The binder covers a largely hydrophobic surface of an exonuclease domain-containing protein from the Microgenomates group, spanning several strands and the helices beside them. It is a three-helix, 65-residue minibinder, with helix 1 supplying most of the interface. All structures and effects here come from computed predictions, not measurements.

Target sequence: MTYSFVDIETTGTSTRHDRIIEIGILRVENDKIVKKYNQLINPETHVSPFITQITGIIPDDLEDAPTFEIVKDEVYELLRDSIFVAHNVRFDHGFLKNEFKRFDMQFSMKQLCTVRLSRTLFPEHRHHNLDAIIERFNITCTN

Starting binder: QEGEYNIFLFAIFFKLSRRRSSEEEAKKAFKEIRKAAKKFAEKSGNSSFFPFESLIEQLFDFIFR

Backbone model:
Amino acid sequence: MTYSFVDIETTGTSTRHDRIIEIGILRVENDKIVKKYNQLINPETHVSPFITQITGIIPDDLEDAPTFEIVKDEVYELLRDSIFVAHNVRFDHGFLKNEFKRFDMQFSMKQLCTVRLSRTLFPEHRHHNLDAIIERFNITCTN
Amino acid sequence: QEGEYNIFLFAIFFKLSRRRSSEEEAKKAFKEIRKAAKKFAEKSGNSSFFPFESLIEQLFDFIFR
């Protein structure tokens, strides 16, 4: 079974109007990491100081980064024929789908959402966002 | 499949490792997630925990080595 673990940063929350500025991918085949990919991406648009504050990604670093057009084929090959895994998967998959659409590429993978997995595995928990999961692990194991 | 638990834990750790945290914070998070995984494996009688530890060690080495 092949899984691709994906995490992105963006210029905002709108898949239609905002752009990806960073992609992290781990491709796992048969319980082995076979590919690791980390890439800043030039969004070709203004990045607000708020985004810099929350992501730590500065505009100068993005200016020097490749655009999505440059990386699209490599990213597609890293993700194809795998189960797409992300936290709140509609966000990450939706952003990628729209980026590929700009170049007339279709992108649709089987998706696995860790928020949904958390609800299945820990139905007794009230909140399943990442910060809640982090707090519970720390609380459970206390210093 | 047993893999759902391992997938969940690995995905959480992967996302945490990409946060701009110190090596010390990442090591602490790894230890806490590892403890939670062991508790779950003991309750379920599931022995699939081993492949998860190997993947986490591989990822940790790539990030901090």
């Amino acid at each position: 079974m092949t899984y691709s673990f994906v995490d992105i940063e963006t210029t905002g929350t709108s898949t239609r109007h905002d752009r990806i500025i960073e992609i992290g991918i781990l491709r796992v085949e048969n319980d082995k990491i076979v590919k690791k990919y980390n890439q800043l991406i030039n969004p070709e648009t203004h990045v607000s100081p708020f985004i810099t504050q929350i992501t730590g990604i500065i505009p100068d670093d993005l200016e020097d980064a490749p655009t999505f057009e440059i990386v699209k084929d490599e990213v597609y090959e890293l993700l194809r024929d795998s189960i797409f895994v992300a936290h709140n998967v509609r966000f990450d998959h939706g952003f990628l789908k729209n980026e590929f659409k700009r170049f007339d590429m279709q992108f649709s993978m089987k998706q696995l959402c860790t928020v949904r997995l958390s609800r299945t595995l820990f139905p007794e928990h009230r909140h399943h966002n990442l910060d809640a999961i982090i707090e519970r692990f720390n609380i459970t194991c206390t210093n | 499949q047993e893999g759902e638990y391992n997938i969940f834990l690995f995905a959480i750790f992967f996302k945490l490792s990409r946060r701009r945290s110190s090596e010390e914070e990442a090591k602490k998070a790894f230890k806490e997630i590892r403890k939670a995984a062991k508790k779950f494996a003991e309750k379920s009688g599931n022995s699939s925990f081993f492949p998860f530890e190997s993947l986490i060690e591989q990822l940790f080495d790539f990030i901090f080595r």

Each trial mutates the parent sequence, the best binder so far, and is compared with it.

The binder's E4, in helix 1, rests against target L117. Does E4R represent an improvement in predicted binding? No, it is neither better nor worse, and the parent sequence stays. Arginine keeps the contact, suggesting that the side chain's carbon stem matters more than its charge.

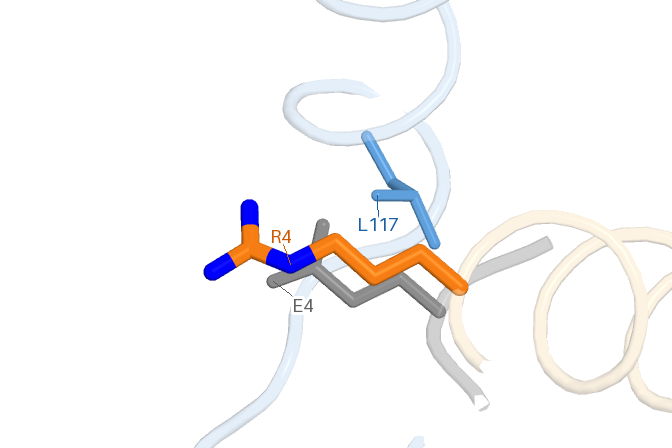
E4R beside target L117, with the old side chain gray, the new one orange and target residues blue. In every panel, a dashed line is a polar contact in that particular model; the text counts only contacts that most of the models share.

E2, in the opening loop, has no lasting contact, while P51 in helix 3 meets target D31. What is the predicted effect of E2M with P51K? Positive, and both are kept. M2 reaches target Y3 and F5, and K51 stays by D31. Added hydrophobic burial and complementary charge could each contribute.

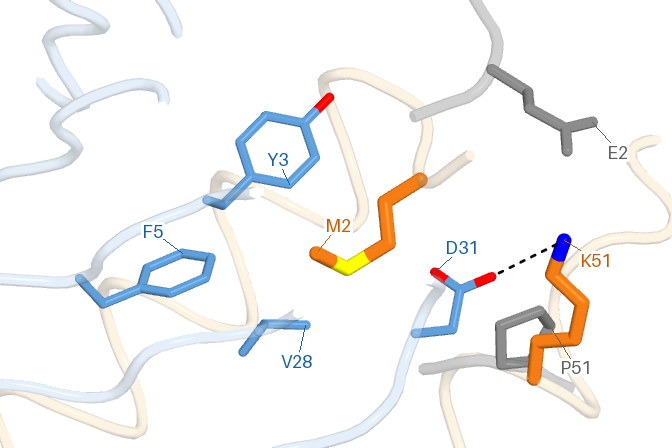
E2M and P51K with target Y3, F5, V28 and D31, the old binder overlaid on the new pose.

F40 (helix 2) and I63 (helix 3) lack steady contacts, while Q58 (helix 3) hydrogen-bonds to the backbone of target I33. Are F40E, Q58K and I63M likely to reinforce the interaction? No, they likely undermine it and are dropped. E40 meets target F122, but M63 only grazes target K36, and K58 loses the hydrogen bond, a plausible cost.

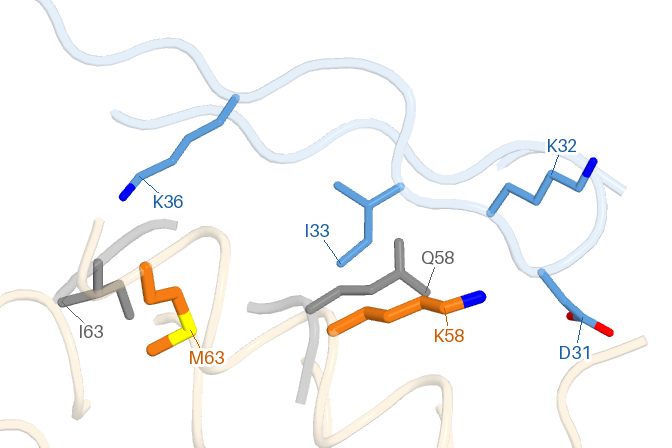
Q58K and I63M near target D31, K32, I33 and K36.

In helix 1, F8 nestles among target T114, L117, S118, L121, F122, I133 and F137, and L16 touches target I134 and I139. L55, in helix 3, meets target V28, K32 and I33. Should F8M, L16E and L55F go into affinity maturation? No, predicted binding suffers. M8 loses T114, F122 and I133, E16 scarcely reaches I134, and F55 shifts to target D31. Hydrophobic contact thins at every site, so any could be responsible.

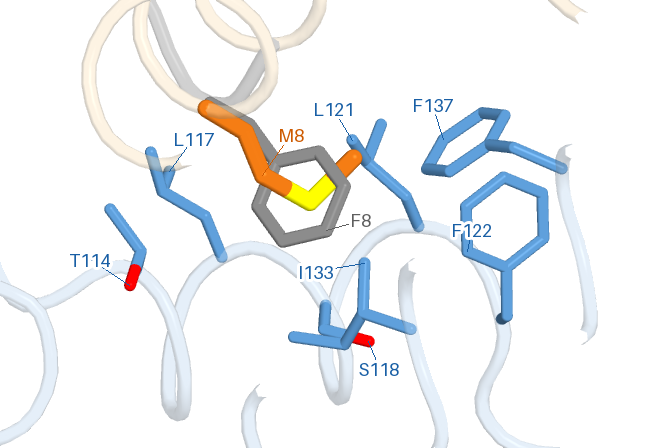
F8M among target T114, L117, S118, L121, F122, I133 and F137.

In helix 1, L9 touches target F137 and A11 touches target F5; F60 in helix 3 has no regular partner. Does the L9F, A11M, F60Y variant improve predicted binding? Yes, and it becomes the parent sequence. F9 adds target F122, and M11 adds target V85, A86 and T114, while Y60 remains unengaged. The larger helix 1 side chains probably fill spare room.

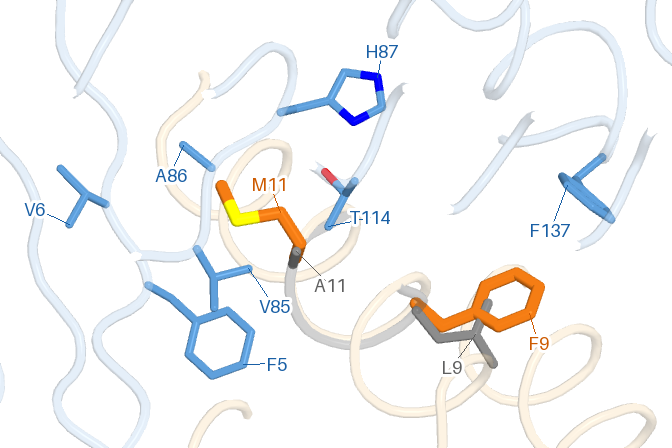
A11M and L9F with target F5, V85, A86, T114 and F137.

F62, in helix 3, lies against target K36. What is the predicted effect of F62L? Positive, so it is carried forward. Leucine touches both K36 and target I33, and this smaller, branched side chain may fit the strand better than a ring.

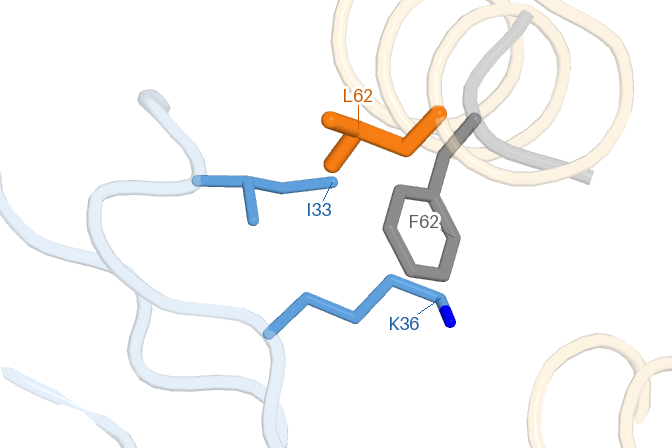
F62L beside target I33 and K36.

Its neighbor D61 makes no stable contact with the target. Is D61R likely to reinforce the interaction? No, binding is likely left as is, and the parent sequence stands. Arginine finds no partner either, which may explain why reversing the charge matters little.

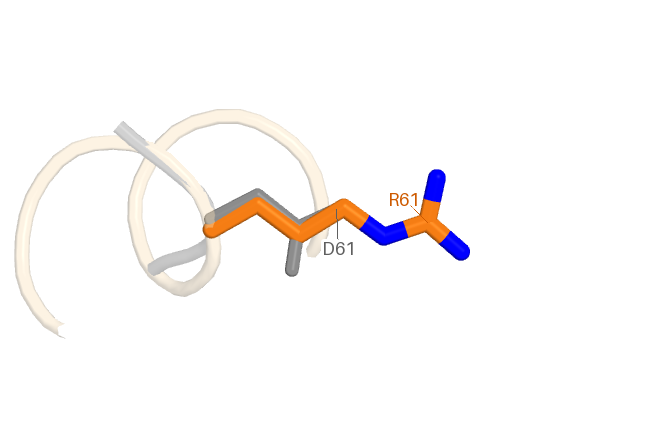
D61R, with no target residue close enough to draw.

I7 (helix 1) touches target Y3, L112 and L117, K28 (helix 2) touches target T140, and L59 (helix 3) touches target L26. Should I7V, K28N and L59A go into affinity maturation? They are optional, since predicted binding seems unaffected, and are not kept. V7 retains its partners and adds target F5, while N28 and A59 make only glancing contact. Smaller side chains appear tolerable in this combination.

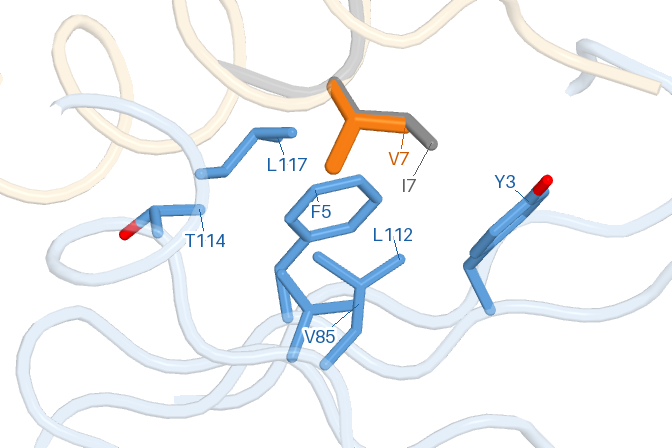
I7V with target Y3, F5, L112 and L117.

F14, in helix 1, lies across target F5, V6, G24, I25 and L26. Does F14L improve predicted binding? No, it is a large regression and is rejected. The binder can no longer be placed reliably, so new contacts are unknown. Glycine's lack of a side chain probably leaves a hollow that a flat ring covers better than leucine.

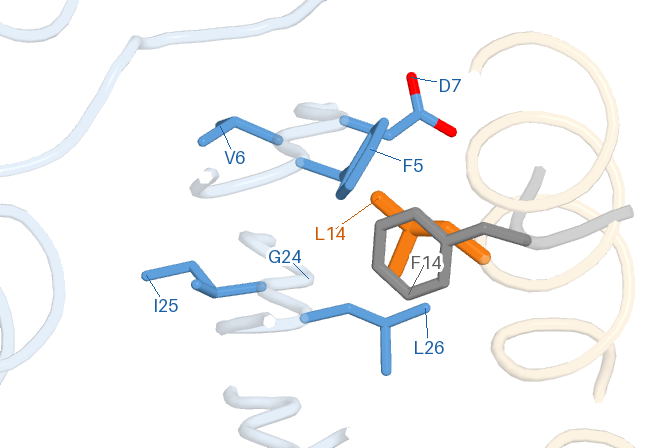
F14L and target F5, V6, D7, G24, I25 and L26.

In helix 2, E25 touches target T140 and hydrogen-bonds to target T142, and the binder's I33 meets target I139. L59 still rests on target L26. What is the predicted effect of E25D, I33Y and L59I? Strongly negative, so none is kept. D25 loses the hydrogen bond, Y33 disengages, and I59 trades L26 for target I33. Helix 2's grip may loosen, though these contacts hardly explain so large a drop.

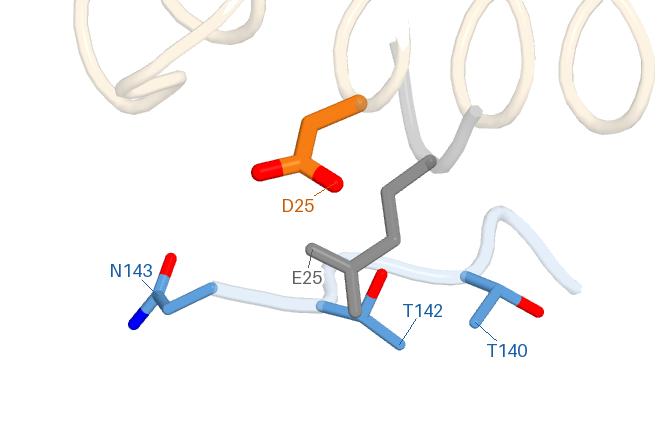
E25D near target T140, T142 and N143.

F8 now sits against target S118, L121, F122 and I133, and K28 against target T140. Are F8N and K28T likely to reinforce the interaction? No, they likely weaken it and are discarded. N8 gives up its hydrophobic contacts for a hydrogen bond to the backbone of target T114, and T28 loses touch. Together with the F8M variant, this suggests that the pocket prefers a large ring, although neither trial isolates it.

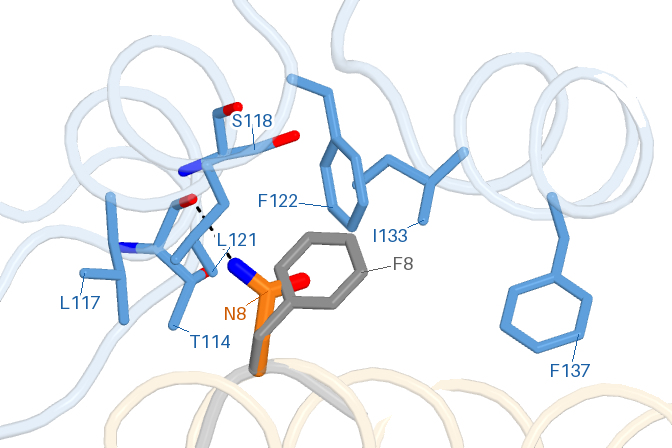
F8N among target T114, S118, L121, F122 and I133.

Q1, at the binder's tip, touches target M1. In helix 2, E32 meets target I139 and hydrogen-bonds to both side chain and backbone of target T140, while E42 is unengaged. Should Q1D, E32S and E42K go into affinity maturation? They are optional, as predicted binding hardly moves, and the parent sequence remains. D1 keeps M1, K42 finds no partner, and S32 preserves the I139 contact and backbone bond, which may suffice.

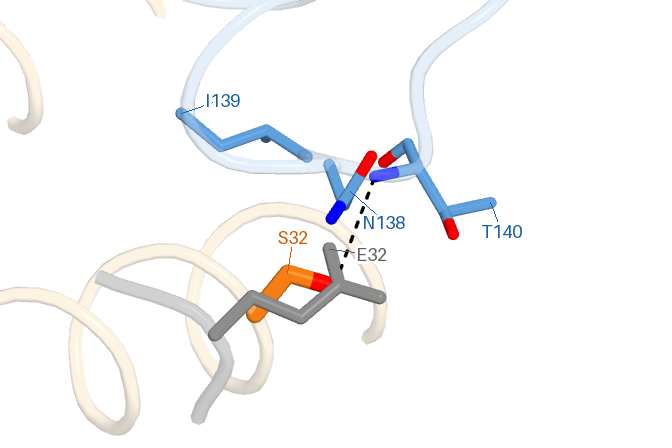
E32S beside target N138, I139 and T140.

F10 (helix 1) touches target F5, L26 and I33, and A36 (helix 2) touches target F137. R19, in the loop between, forms a salt bridge with target D131 and also engages target C141 and N143. Does the F10Y, R19F, A36V variant improve predicted binding? No, it regresses and is set aside. Y10 loses I33, V36 keeps F137, and F19 touches only target L130. Losing arginine's polar bonds is one possible cause.

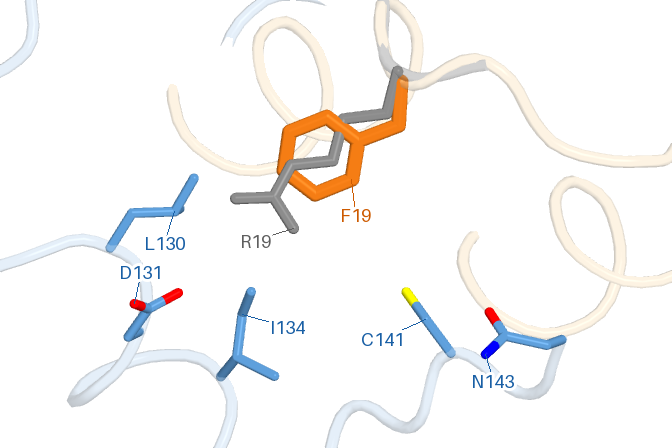
R19F with target L130, D131, I134, C141 and N143.

Along helix 1, E4 touches target L117 and L121, I12 touches target L130 and I133, and F14 covers the strands around target G24. What is the predicted effect of E4D, I12P and F14L? Strongly negative, and all are dropped. No trustworthy bound arrangement emerges. Proline tends to break helices, but F14L alone had this result, so the other mutations cannot be judged.

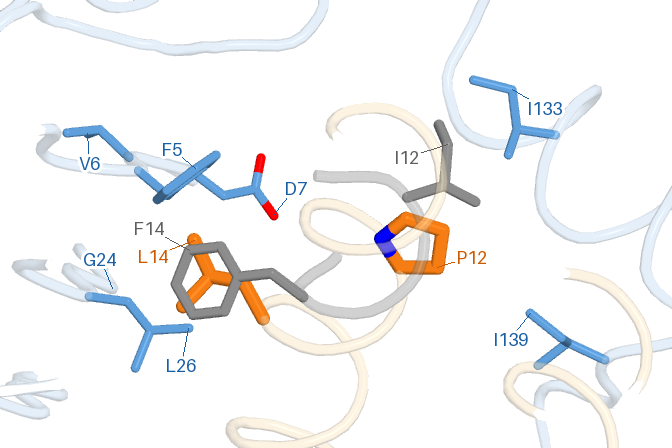
F14L and I12P with target F5, G24, L26 and I133.

F9 touches target F122 and F137. R18, ending helix 1, forms salt bridges with target D7 and E22, and loop residue R20 pairs with E22 and the backbone of target T55. Are F9L, R18Q and R20Y likely to reinforce the interaction? No, they likely undermine it and are not kept. L9 loses F122, Q18 just hydrogen-bonds to target N38, and Y20 disengages. Leaving the acidic patch without these positive partners probably contributes.

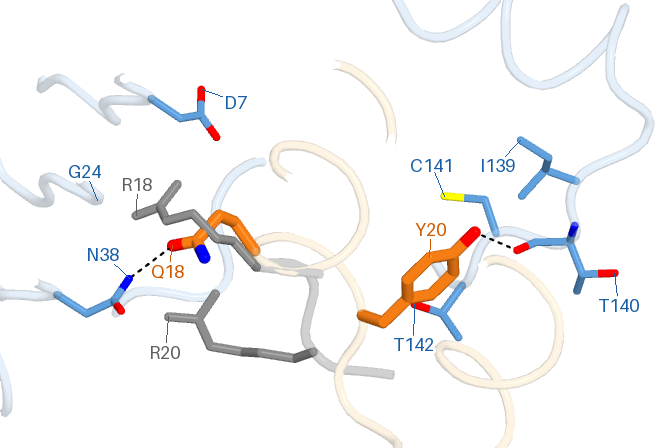
R18Q and R20Y with target D7, G24 and N38.

Q1 still touches target M1. In helix 2, E24 has no steady partner and A29 brushes target I139 and T140. Should Q1D, E24K and A29I go into affinity maturation? Yes, they seem to boost predicted binding and join the parent sequence. D1 hydrogen-bonds to target Y3, K24 stays free, and I29 only skims T140. The new bond may help, but Q1D also appeared in a neutral trial, so the cause is uncertain.

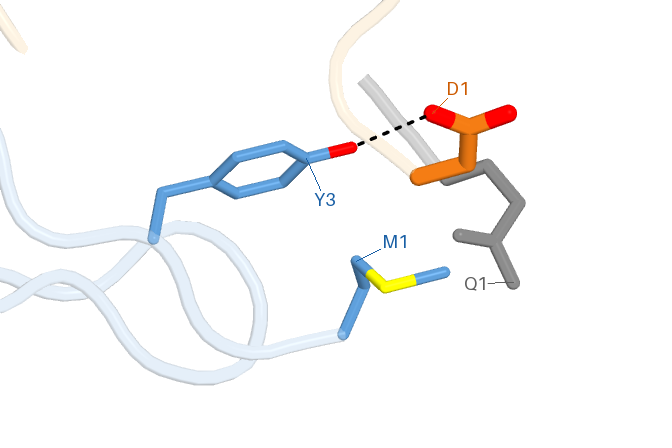
Q1D beside target M1 and Y3.

In helix 2, K28 touches target T140, E32 holds target I139 and T140, and F40 now meets target F122 and F137. Does the K28N, E32S, F40E variant improve predicted binding? Yes, and it is kept. All retain their partners, with S32 keeping only the backbone hydrogen bond to T140. The contacts do not explain the gain, and each mutation appeared earlier in a neutral or worse combination.

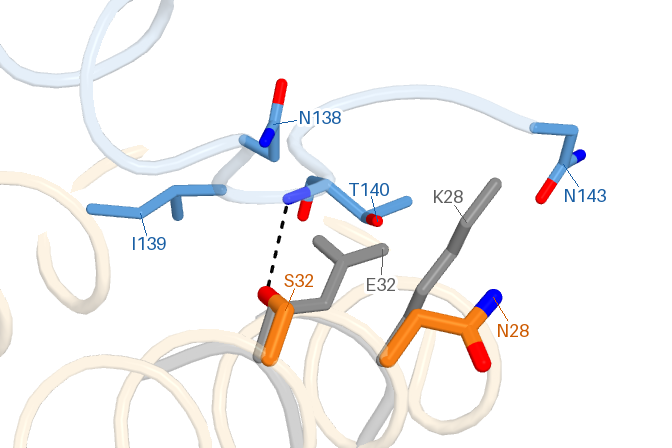
E32S and K28N near target N138, I139, T140 and N143.

This variant is the best overall, with a confidently modelled interface and far better predicted binding than the start. It carries Q1D, E2M, L9F, A11M, E24K, K28N, A29I, E32S, F40E, P51K, F60Y and F62L.

Final binder: DMGEYNIFFFMIFFKLSRRRSSEKEAKNIFKSIRKAAKKEAEKSGNSSFFKFESLIEQLYDLIFR

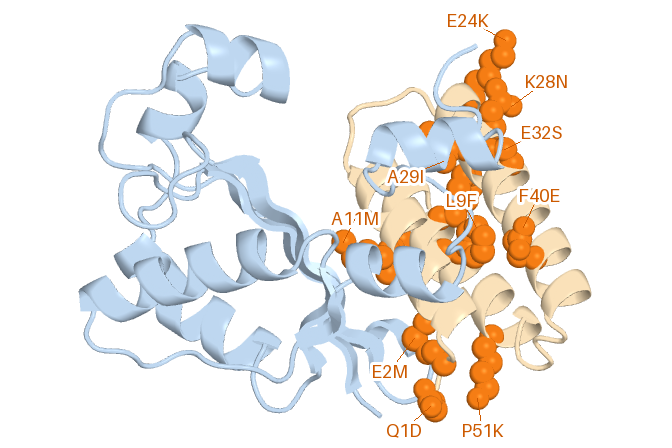
The whole final complex, target pale blue and binder pale orange, with side chains that differ from the start as orange spheres.

For this target, the predictions favor a hydrophobic helix 1 anchored by F14 over the strands around target G24. Less directly, they support aromatic rings at binder positions 8 and 9 against target F122 and F137, and methionines at 2 and 11 near target F5. Positive side chains at 15 and 18 suit target D7, with R18 also reaching target E22. Helix 3 appears best served by leucine at 62, glutamine at 58 for backbone hydrogen bonds, and lysine at 51 beside target D31. In helix 2, a small polar residue at 32 can hold target T140, while charge at binder positions 4 and 61 seems to matter little.

The clearest change to avoid is leucine at 14. Combined mutations also argue against shrinking F8, placing an acid at 16, stripping the arginines from 18 to 20, or introducing E25D, I33Y and L59I together.